# Side-chain changes in a nanobody against Kocuria NrdH-redoxin

Target, NrdH-redoxin from Kocuria (possibly a single domain): MSTLPAGPAVTLLTRPGCHLCEAARAAVARVTGDLGLGWTELDVDQDPELARRHAEEIPVVLVDGVPRDFWQIDERRLTRLLRERLAG

Starting nanobody (VHH): DVQLVESGGGLVQPGGSLRLSCAASGFTSSIYAMGWFRQAPGKEREFIGAIRVADGSTFYAVSEKGRFTISRDNSKNTLYLQMNSLRPEDTAVYYCAALVIRGGDEWFTFYWGQGTLVTVSS

Predicted structure:
């Protein structure tokens, strides 16, 4: 019954009232969609620890729990990082 | 490892312009991005915009109305914020931030300046 993840876990941390978050959602959706990957969004205000750590960095993209980009997402860099994870 | 010093704040009349500077020193070769934030009295710190060092692309949290322009002089490691058509609601402490990447893309560290006060008042 062991299933390995189909690919890396991509999470976008957001916050209500975040001016850049709509563009970040679109960027993450484009990159993951082109690679056949899913992604999730977490509202940092629903987790005080996430809010404390990340509130001034929002939006932030995590790949397998590690922050990989902030604010405006560099789609080419994110694509490269995700392809490297898929290959490995 | 990175020190940021903002300057250029002050008192300006509504409709005026102001240019803020942020000089970076220390281990600046690892800077991934630099940006501007502001904090008005009684409010949370607000992202204004940033520039990605590698390609010079800029992006802004504030709408496309174009009152603020971010630029960076790579030879001096200095970030600028040009603010035009200033309004009383732009009154805030303005902070420079640098996002430093280390360890082969595994570590990001934020460095912050101490801030420079901008007051827009008649």
């Amino acid at each position: 019954m062991s299933t390995l993840p189909a690919g890396p876990a991509v999470t976008l941390l957001t916050r209500p009232g975040c001016h850049l978050c709509e563009a970040a959602r679109a960027a993450v959706a484009r990159v993951t969609g082109d690679l056949g990957l899913g992604w999730t969004e977490l509202d940092v205000d629903q987790d005080p620890e996430l809010a404390r750590r990340h509130a001034e960095e929002i939006p932030v993209v995590l790949v397998d729990g590690v922050p990989r980009d902030f604010w405006q997402i560099d789609e080419r860099r994110l694509t490269r990082l995700l392809r490297e994870r898929l290959a490995g | 490892d990175v020190q940021l010093v903002e300057s250029g704040g002050g008192l300006v009349q509504p409709g005026g312009s102001l240019r803020l500077s942020c000089a970076a020193s220390g281990f600046t070769s690892s800077i991934y991005a630099m940006g501007w934030f502001r904090q008005a009295p009684g409010k949370e710190r607000e992202f204004i915009g940033a520039i990605r060092v590698a390609d010079g692309s800029t992006f802004y949290a504030v709408s496309e109305k174009g009152r603020f322009t971010i630029s960076r002089d790579n030879s001096k490691n200095t970030l600028y914020l040009q603010m035009n058509s200033l309004r009383p609601e732009d009154t805030a402490v303005y902070y420079c931030a640098a996002l430093v990447i280390r360890g082969g893309d595994e570590w990001f560290t934020f460095y912050w300046g101490q801030g420079t006060l901008v007051t827009v008042s008649s």

Both chains are numbered sequentially, with no antibody numbering scheme. The site centres on the target strand from Val66 to Phe70 and the following loop, which holds Trp71, Gln72 and Asp74. Around it lie the target's acidic Glu56 and Glu57 and the helical Leu20, Arg77 and Arg80. The nanobody covers this surface with all three CDRs and part of its framework.

All structures and effects here come from comparing computer predictions of the complex, and none is measured. Each mutant is built on, and compared with, the best design so far, called the template. Changes always refer to binder residues.

## 1. Glu106Trp

If Glu106Trp is made, binding is predicted to be comparable, so the template stays. In CDR3, Glu106 only grazes target Val66 and Arg68, and tryptophan merely brushes Val66 and Pro67. Apparently little is lost or gained.

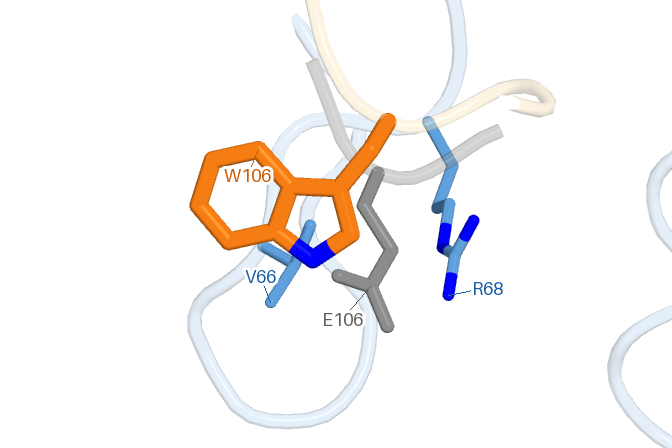
Glu106Trp, with the old side chain in gray, the new in orange, and target Val66 and Arg68 in blue. Each close-up shows one of several predicted models, with close polar atoms joined by dashes; the text counts only contacts that most of the models share.

## 2. Ala33Leu and Asp105Gly

The Ala33Leu/Asp105Gly mutant is expected to bind much as the template does, and is not kept. In CDR1, Ala33 hardly reaches target Trp71, whereas leucine packs against both Phe70 and Trp71. In CDR3, glycine retains the backbone hydrogen bond to target Arg68 but gives up the aspartate's salt bridges with Arg77 and Arg80. Gain and loss may cancel.

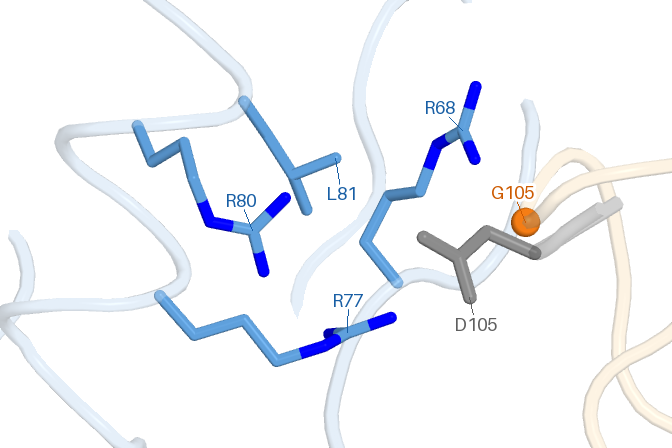
Asp105Gly with target Arg68, Arg77, Arg80 and Leu81.

## 3. Arg52Trp and Ile101Met

With Arg52Trp and Ile101Met, the binder ends up binding worse in the model. Arg52 in CDR2 hydrogen-bonds to the backbone of target Gln72 and rests against Asp74, while Ile101 in CDR3 just skims Arg77. The mutant cannot be placed reliably. Losing that hydrogen bond could matter, but the two changes are not separated.

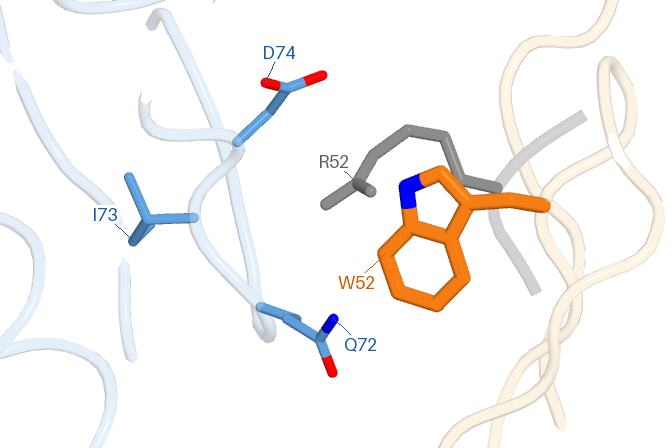
Arg52Trp with target Gln72, Ile73 and Asp74.

## 4. Asp105Ser and Phe108Leu

For Asp105Ser with Phe108Leu, the model predicts improved binding, and this mutant becomes the template. Ser105 keeps the backbone hydrogen bond to target Arg68. The salt bridges with target Arg77 and Arg80 pass to the binder's Glu106, which also gains a backbone hydrogen bond to Arg77.

Further along CDR3, Phe108 lies against target Pro67, Arg68 and Phe70. Leucine instead contacts Arg68, Asp69 and Phe70 and forms a backbone-to-backbone hydrogen bond with Pro67. The smaller side chains may let the loop settle against the strand, though neither change can be credited alone.

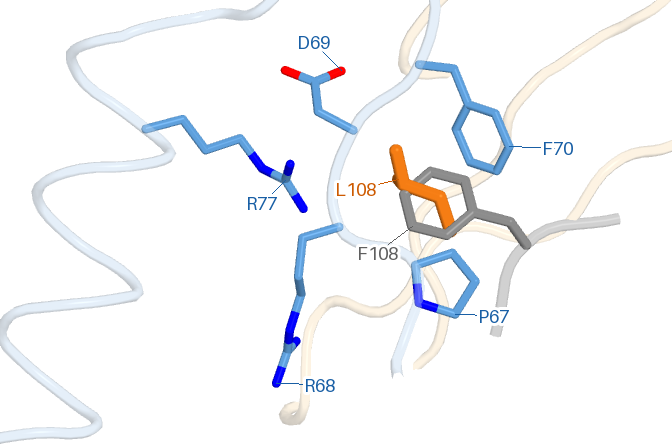
Phe108Leu with target Pro67, Arg68, Asp69, Phe70 and Arg77.

## 5. Tyr32Phe

If Tyr32Phe is made, predicted binding is far poorer. Tyr32 in CDR1 hydrogen-bonds to target Asp69 and packs against Asp69 and Arg77, and the mutant has no dependable binding mode. Phenylalanine lacks only the hydroxyl, which suggests that the hydrogen bond is an important anchor.

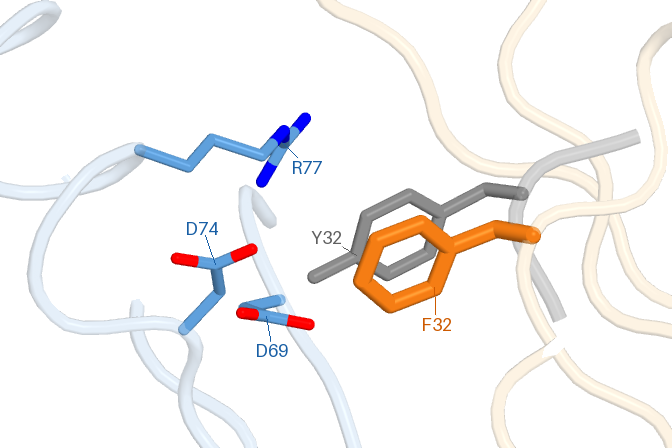
Tyr32Phe with target Asp69, Asp74 and Arg77.

## 6. Ser57Gln

The Ser57Gln mutant is expected to bind about as well as the template, which is retained. Ser57 in CDR2 scarcely meets target Gln72, and the longer glutamine reaches it with a hydrogen bond. That bond may only repay the cost of displacing water and ordering a flexible side chain.

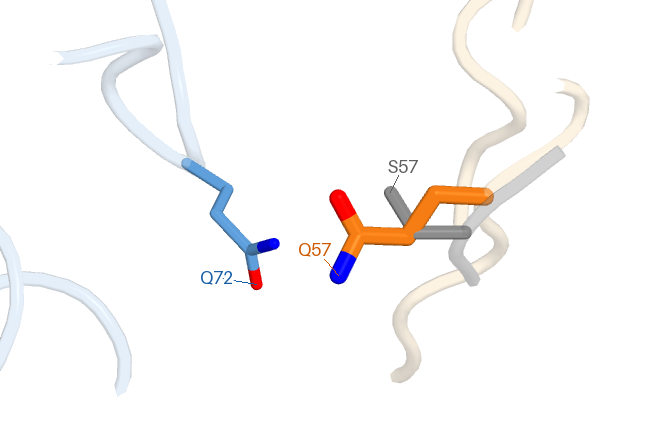
Ser57Gln with target Gln72.

## 7. Ser57Tyr and Ser105Lys

As for Ser57Tyr with Ser105Lys, modelled binding ends up far worse. The serines offer a glancing contact with target Gln72 and a backbone hydrogen bond to Arg68, respectively, and the mutant's placement is uncertain. Lysine could be repelled by the target's nearby arginines, or tyrosine could be too bulky.

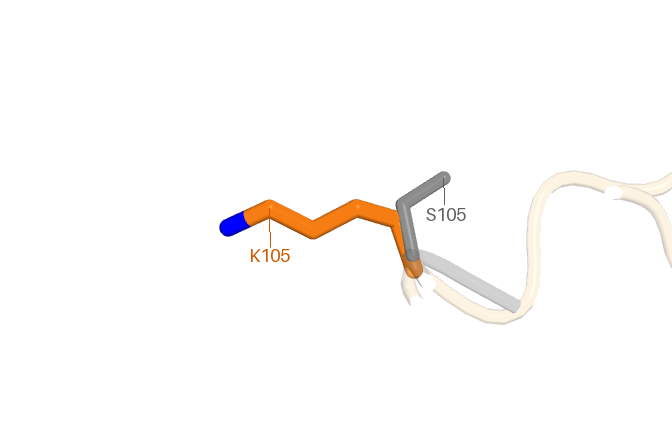
Ser105Lys, with the old binder laid onto the new pose and no target residue near enough to draw.

## 8. Leu99Asp and Ser105Asp

The prediction for Leu99Asp with Ser105Asp is severely impaired binding. In the template, Leu99 of CDR3 sits against target Phe70 and Trp71, and Ser105 bonds to Arg68. No trustworthy complex emerges for the mutant. Burying a charge against two aromatic rings is probably costly, whereas the starting design accommodates Asp105, but Leu99Asp is not tested alone.

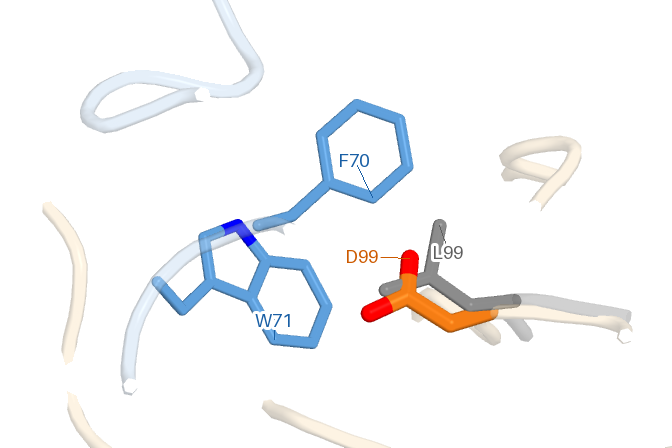
Leu99Asp with target Phe70 and Trp71.

## 9. Phe59Tyr and Ser105Leu

If Phe59Tyr and Ser105Leu are made, binding is expected to be much poorer. Phe59 in CDR2 packs against target Trp71 and Gln72, while Ser105 bonds to Arg68. The new contacts are unclear, so either an ill-fitting hydroxyl at 59 or a greasy side chain at 105 could be responsible.

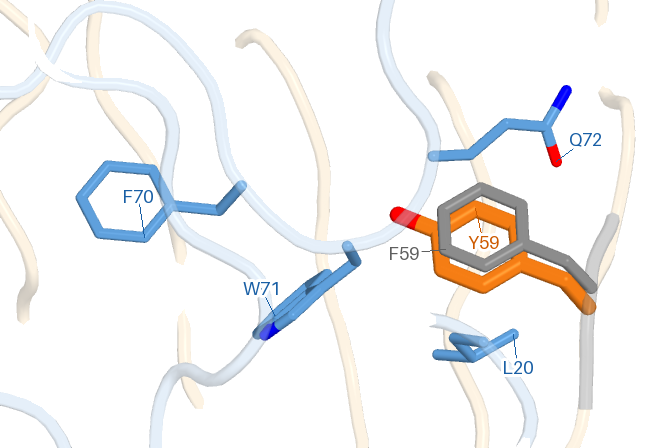
Phe59Tyr with target Leu20, Phe70, Trp71 and Gln72.

## 10. Leu99Tyr and Trp107Asp

The Leu99Tyr/Trp107Asp mutant is predicted to bind far less avidly than the template. Both changes alter hydrophobic CDR3 contacts: Leu99 with target Phe70 and Trp71, and Trp107 with Val66. The model finds no convincing arrangement. Tyrosine may crowd the rings, and aspartate is a poor partner for valine.

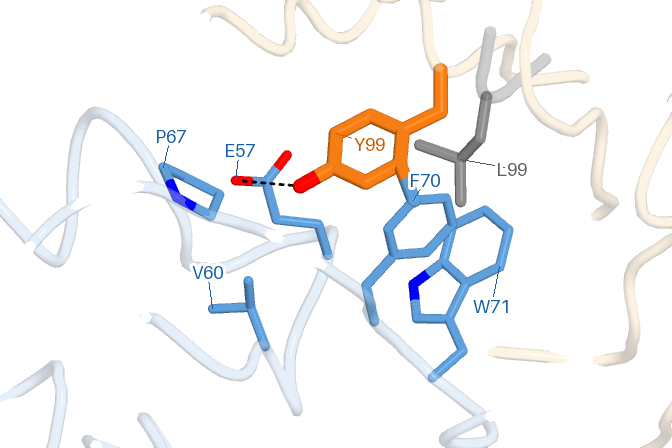
Leu99Tyr with target Glu57, Val60, Pro67, Phe70 and Trp71.

## 11. Tyr32Arg and Phe59Tyr

With Tyr32Arg and Phe59Tyr, computed binding ends up far worse. Tyr32 normally engages target Asp69 and Arg77, and Phe59 covers Trp71 and Gln72; the mutant's contacts cannot be read reliably. Arginine could in principle pair with Asp69, but might be repelled by Arg77. The share due to Phe59Tyr is unknown.

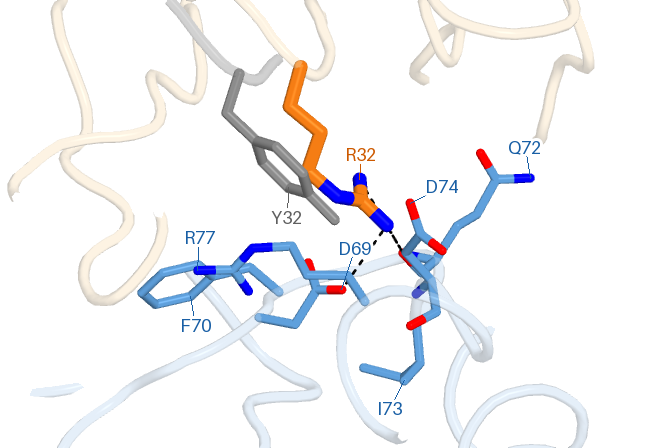
Tyr32Arg with target residues including Asp69, Asp74 and Arg77.

## 12. Arg52Tyr

For Arg52Tyr, the model gives greatly impaired binding. Arginine bonds to the backbone of target Gln72 and lies against Asp74, whereas tyrosine leaves the docking uncertain. A long, rigid aromatic side chain may be unable to present its donor to that backbone.

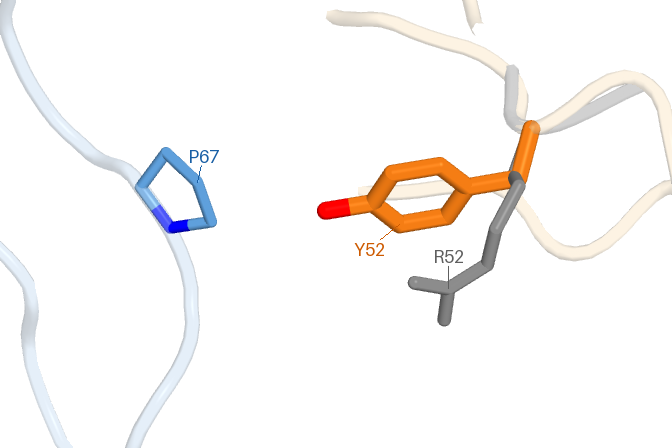
Arg52Tyr with target Pro67, the old binder laid onto the new pose.

## 13. Ala33Trp

If Ala33Trp is made, binding is predicted to be far poorer. Ala33 lies just within reach of target Trp71, and the mutant has no well-defined fit. Leucine is tolerated here in mutant 2, so the space seems to admit a medium side chain but not an indole.

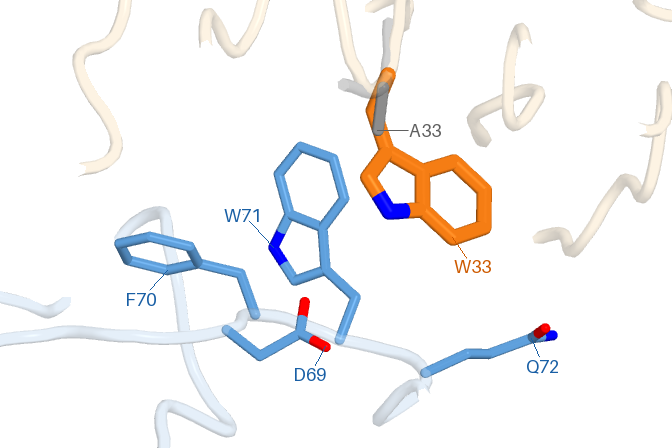
Ala33Trp with target Asp69, Phe70, Trp71 and Gln72.

## 14. Tyr32His and Trp107Met

The Tyr32His/Trp107Met mutant is expected to bind less avidly than the template. Histidine may be too short to reproduce the tyrosine's bond to target Asp69, and methionine may cover target Val66 less well than tryptophan. With the mutant's geometry uncertain, both remain conjectures.

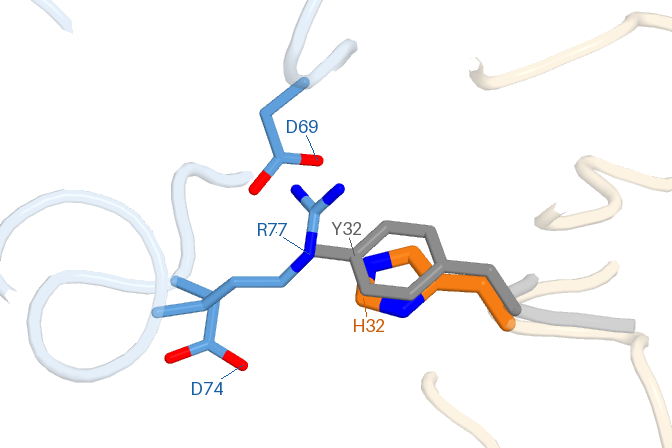
Tyr32His with target Asp69, Asp74 and Arg77.

## 15. Tyr32Val

As for Tyr32Val, the binder ends up binding far worse in the prediction. No reliable interface forms. Valine has neither the hydroxyl that bonds to target Asp69 nor the ring that packs against Asp69 and Arg77, which plausibly explains the loss.

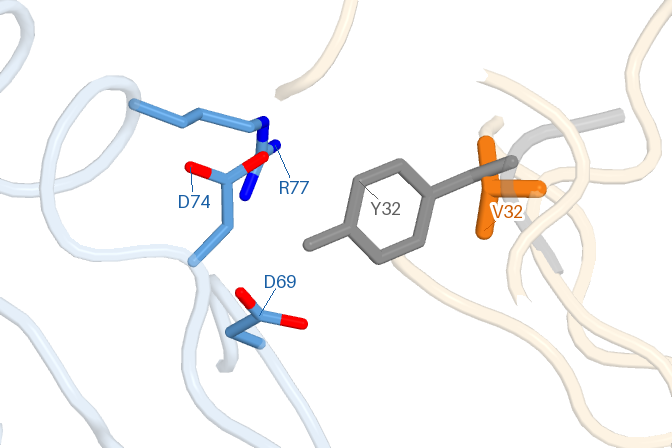
Tyr32Val with target Asp69, Asp74 and Arg77.

## 16. Phe110Leu

The prediction for Phe110Leu is greatly improved binding, and the change joins the template. Phe110 in CDR3 contacts target Glu57, Phe70 and Trp71. Leucine keeps Glu57 and Trp71 but lets go of Phe70, and the binder's Ala97 now also meets Trp71. Removing bulk may let this tryptophan seat more snugly.

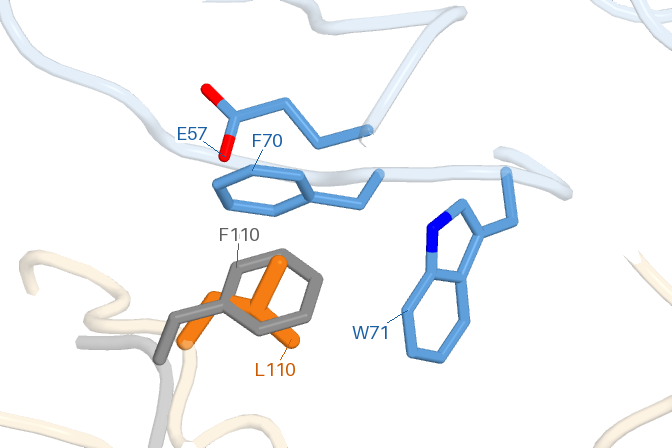
Phe110Leu with target Glu57, Phe70 and Trp71.

## 17. Arg52His and Asp55Ser

If Arg52His and Asp55Ser are made, binding is expected to be better, and both are carried forward. The compact histidine preserves the arginine's hydrogen bond to the backbone of target Gln72 and adds packing against that residue. Position 55, also in CDR2, makes no consistent contact before or after, although serine might ease repulsion from target Asp74. Their separate contributions are unknown.

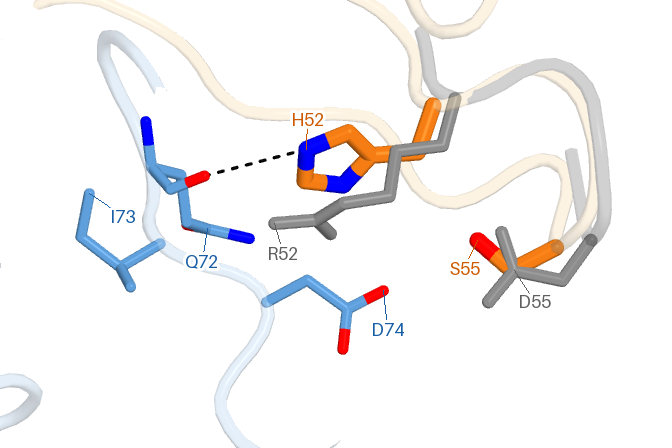
Arg52His and Asp55Ser with target Gln72, Ile73 and Asp74.

## The best design and what the target wants

The best design carries Arg52His, Asp55Ser, Asp105Ser, Phe108Leu and Phe110Leu. Its interface is modelled with confidence, and it is predicted to bind far better than the starting nanobody.

Final sequence: DVQLVESGGGLVQPGGSLRLSCAASGFTSSIYAMGWFRQAPGKEREFIGAIHVASGSTFYAVSEKGRFTISRDNSKNTLYLQMNSLRPEDTAVYYCAALVIRGGSEWLTLYWGQGTLVTVSS

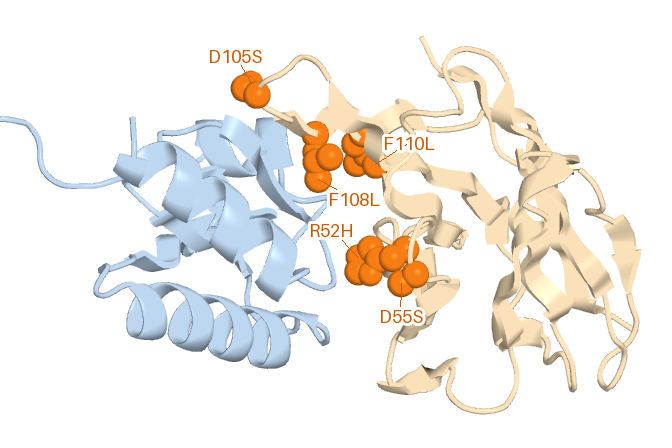
The final complex, with the target in pale blue, the binder in pale orange and the side chains that differ from the start as orange spheres.

The predictions favor a close-fitting hydrophobic surface around target Phe70 and Trp71, supplied by binder Phe37, Phe47, Ala50, Phe59, Ala97, Leu99, Leu108 and Leu110. Leucine is preferred to phenylalanine at 110 and, in company with Ser105, at 108. Binder Trp107 extends this surface to target Val66.

Around that core, they favor precisely placed polar groups: tyrosine at 32 for target Asp69, a hydrogen-bond donor such as histidine at 52 for the Gln72 backbone, and CDR3 backbone bonds to Pro67 and Arg68. Acidic side chains meet the target's arginines, with Glu106 pairing with Arg77 and Arg80, and framework Glu44 with Arg15.

They disfavor replacing Tyr32 or putting large aromatics at 33 or 52. On the weaker evidence of paired changes, they also argue against aspartate or tyrosine at 99, lysine or leucine at 105, tyrosine at 59 and the loss of Trp107.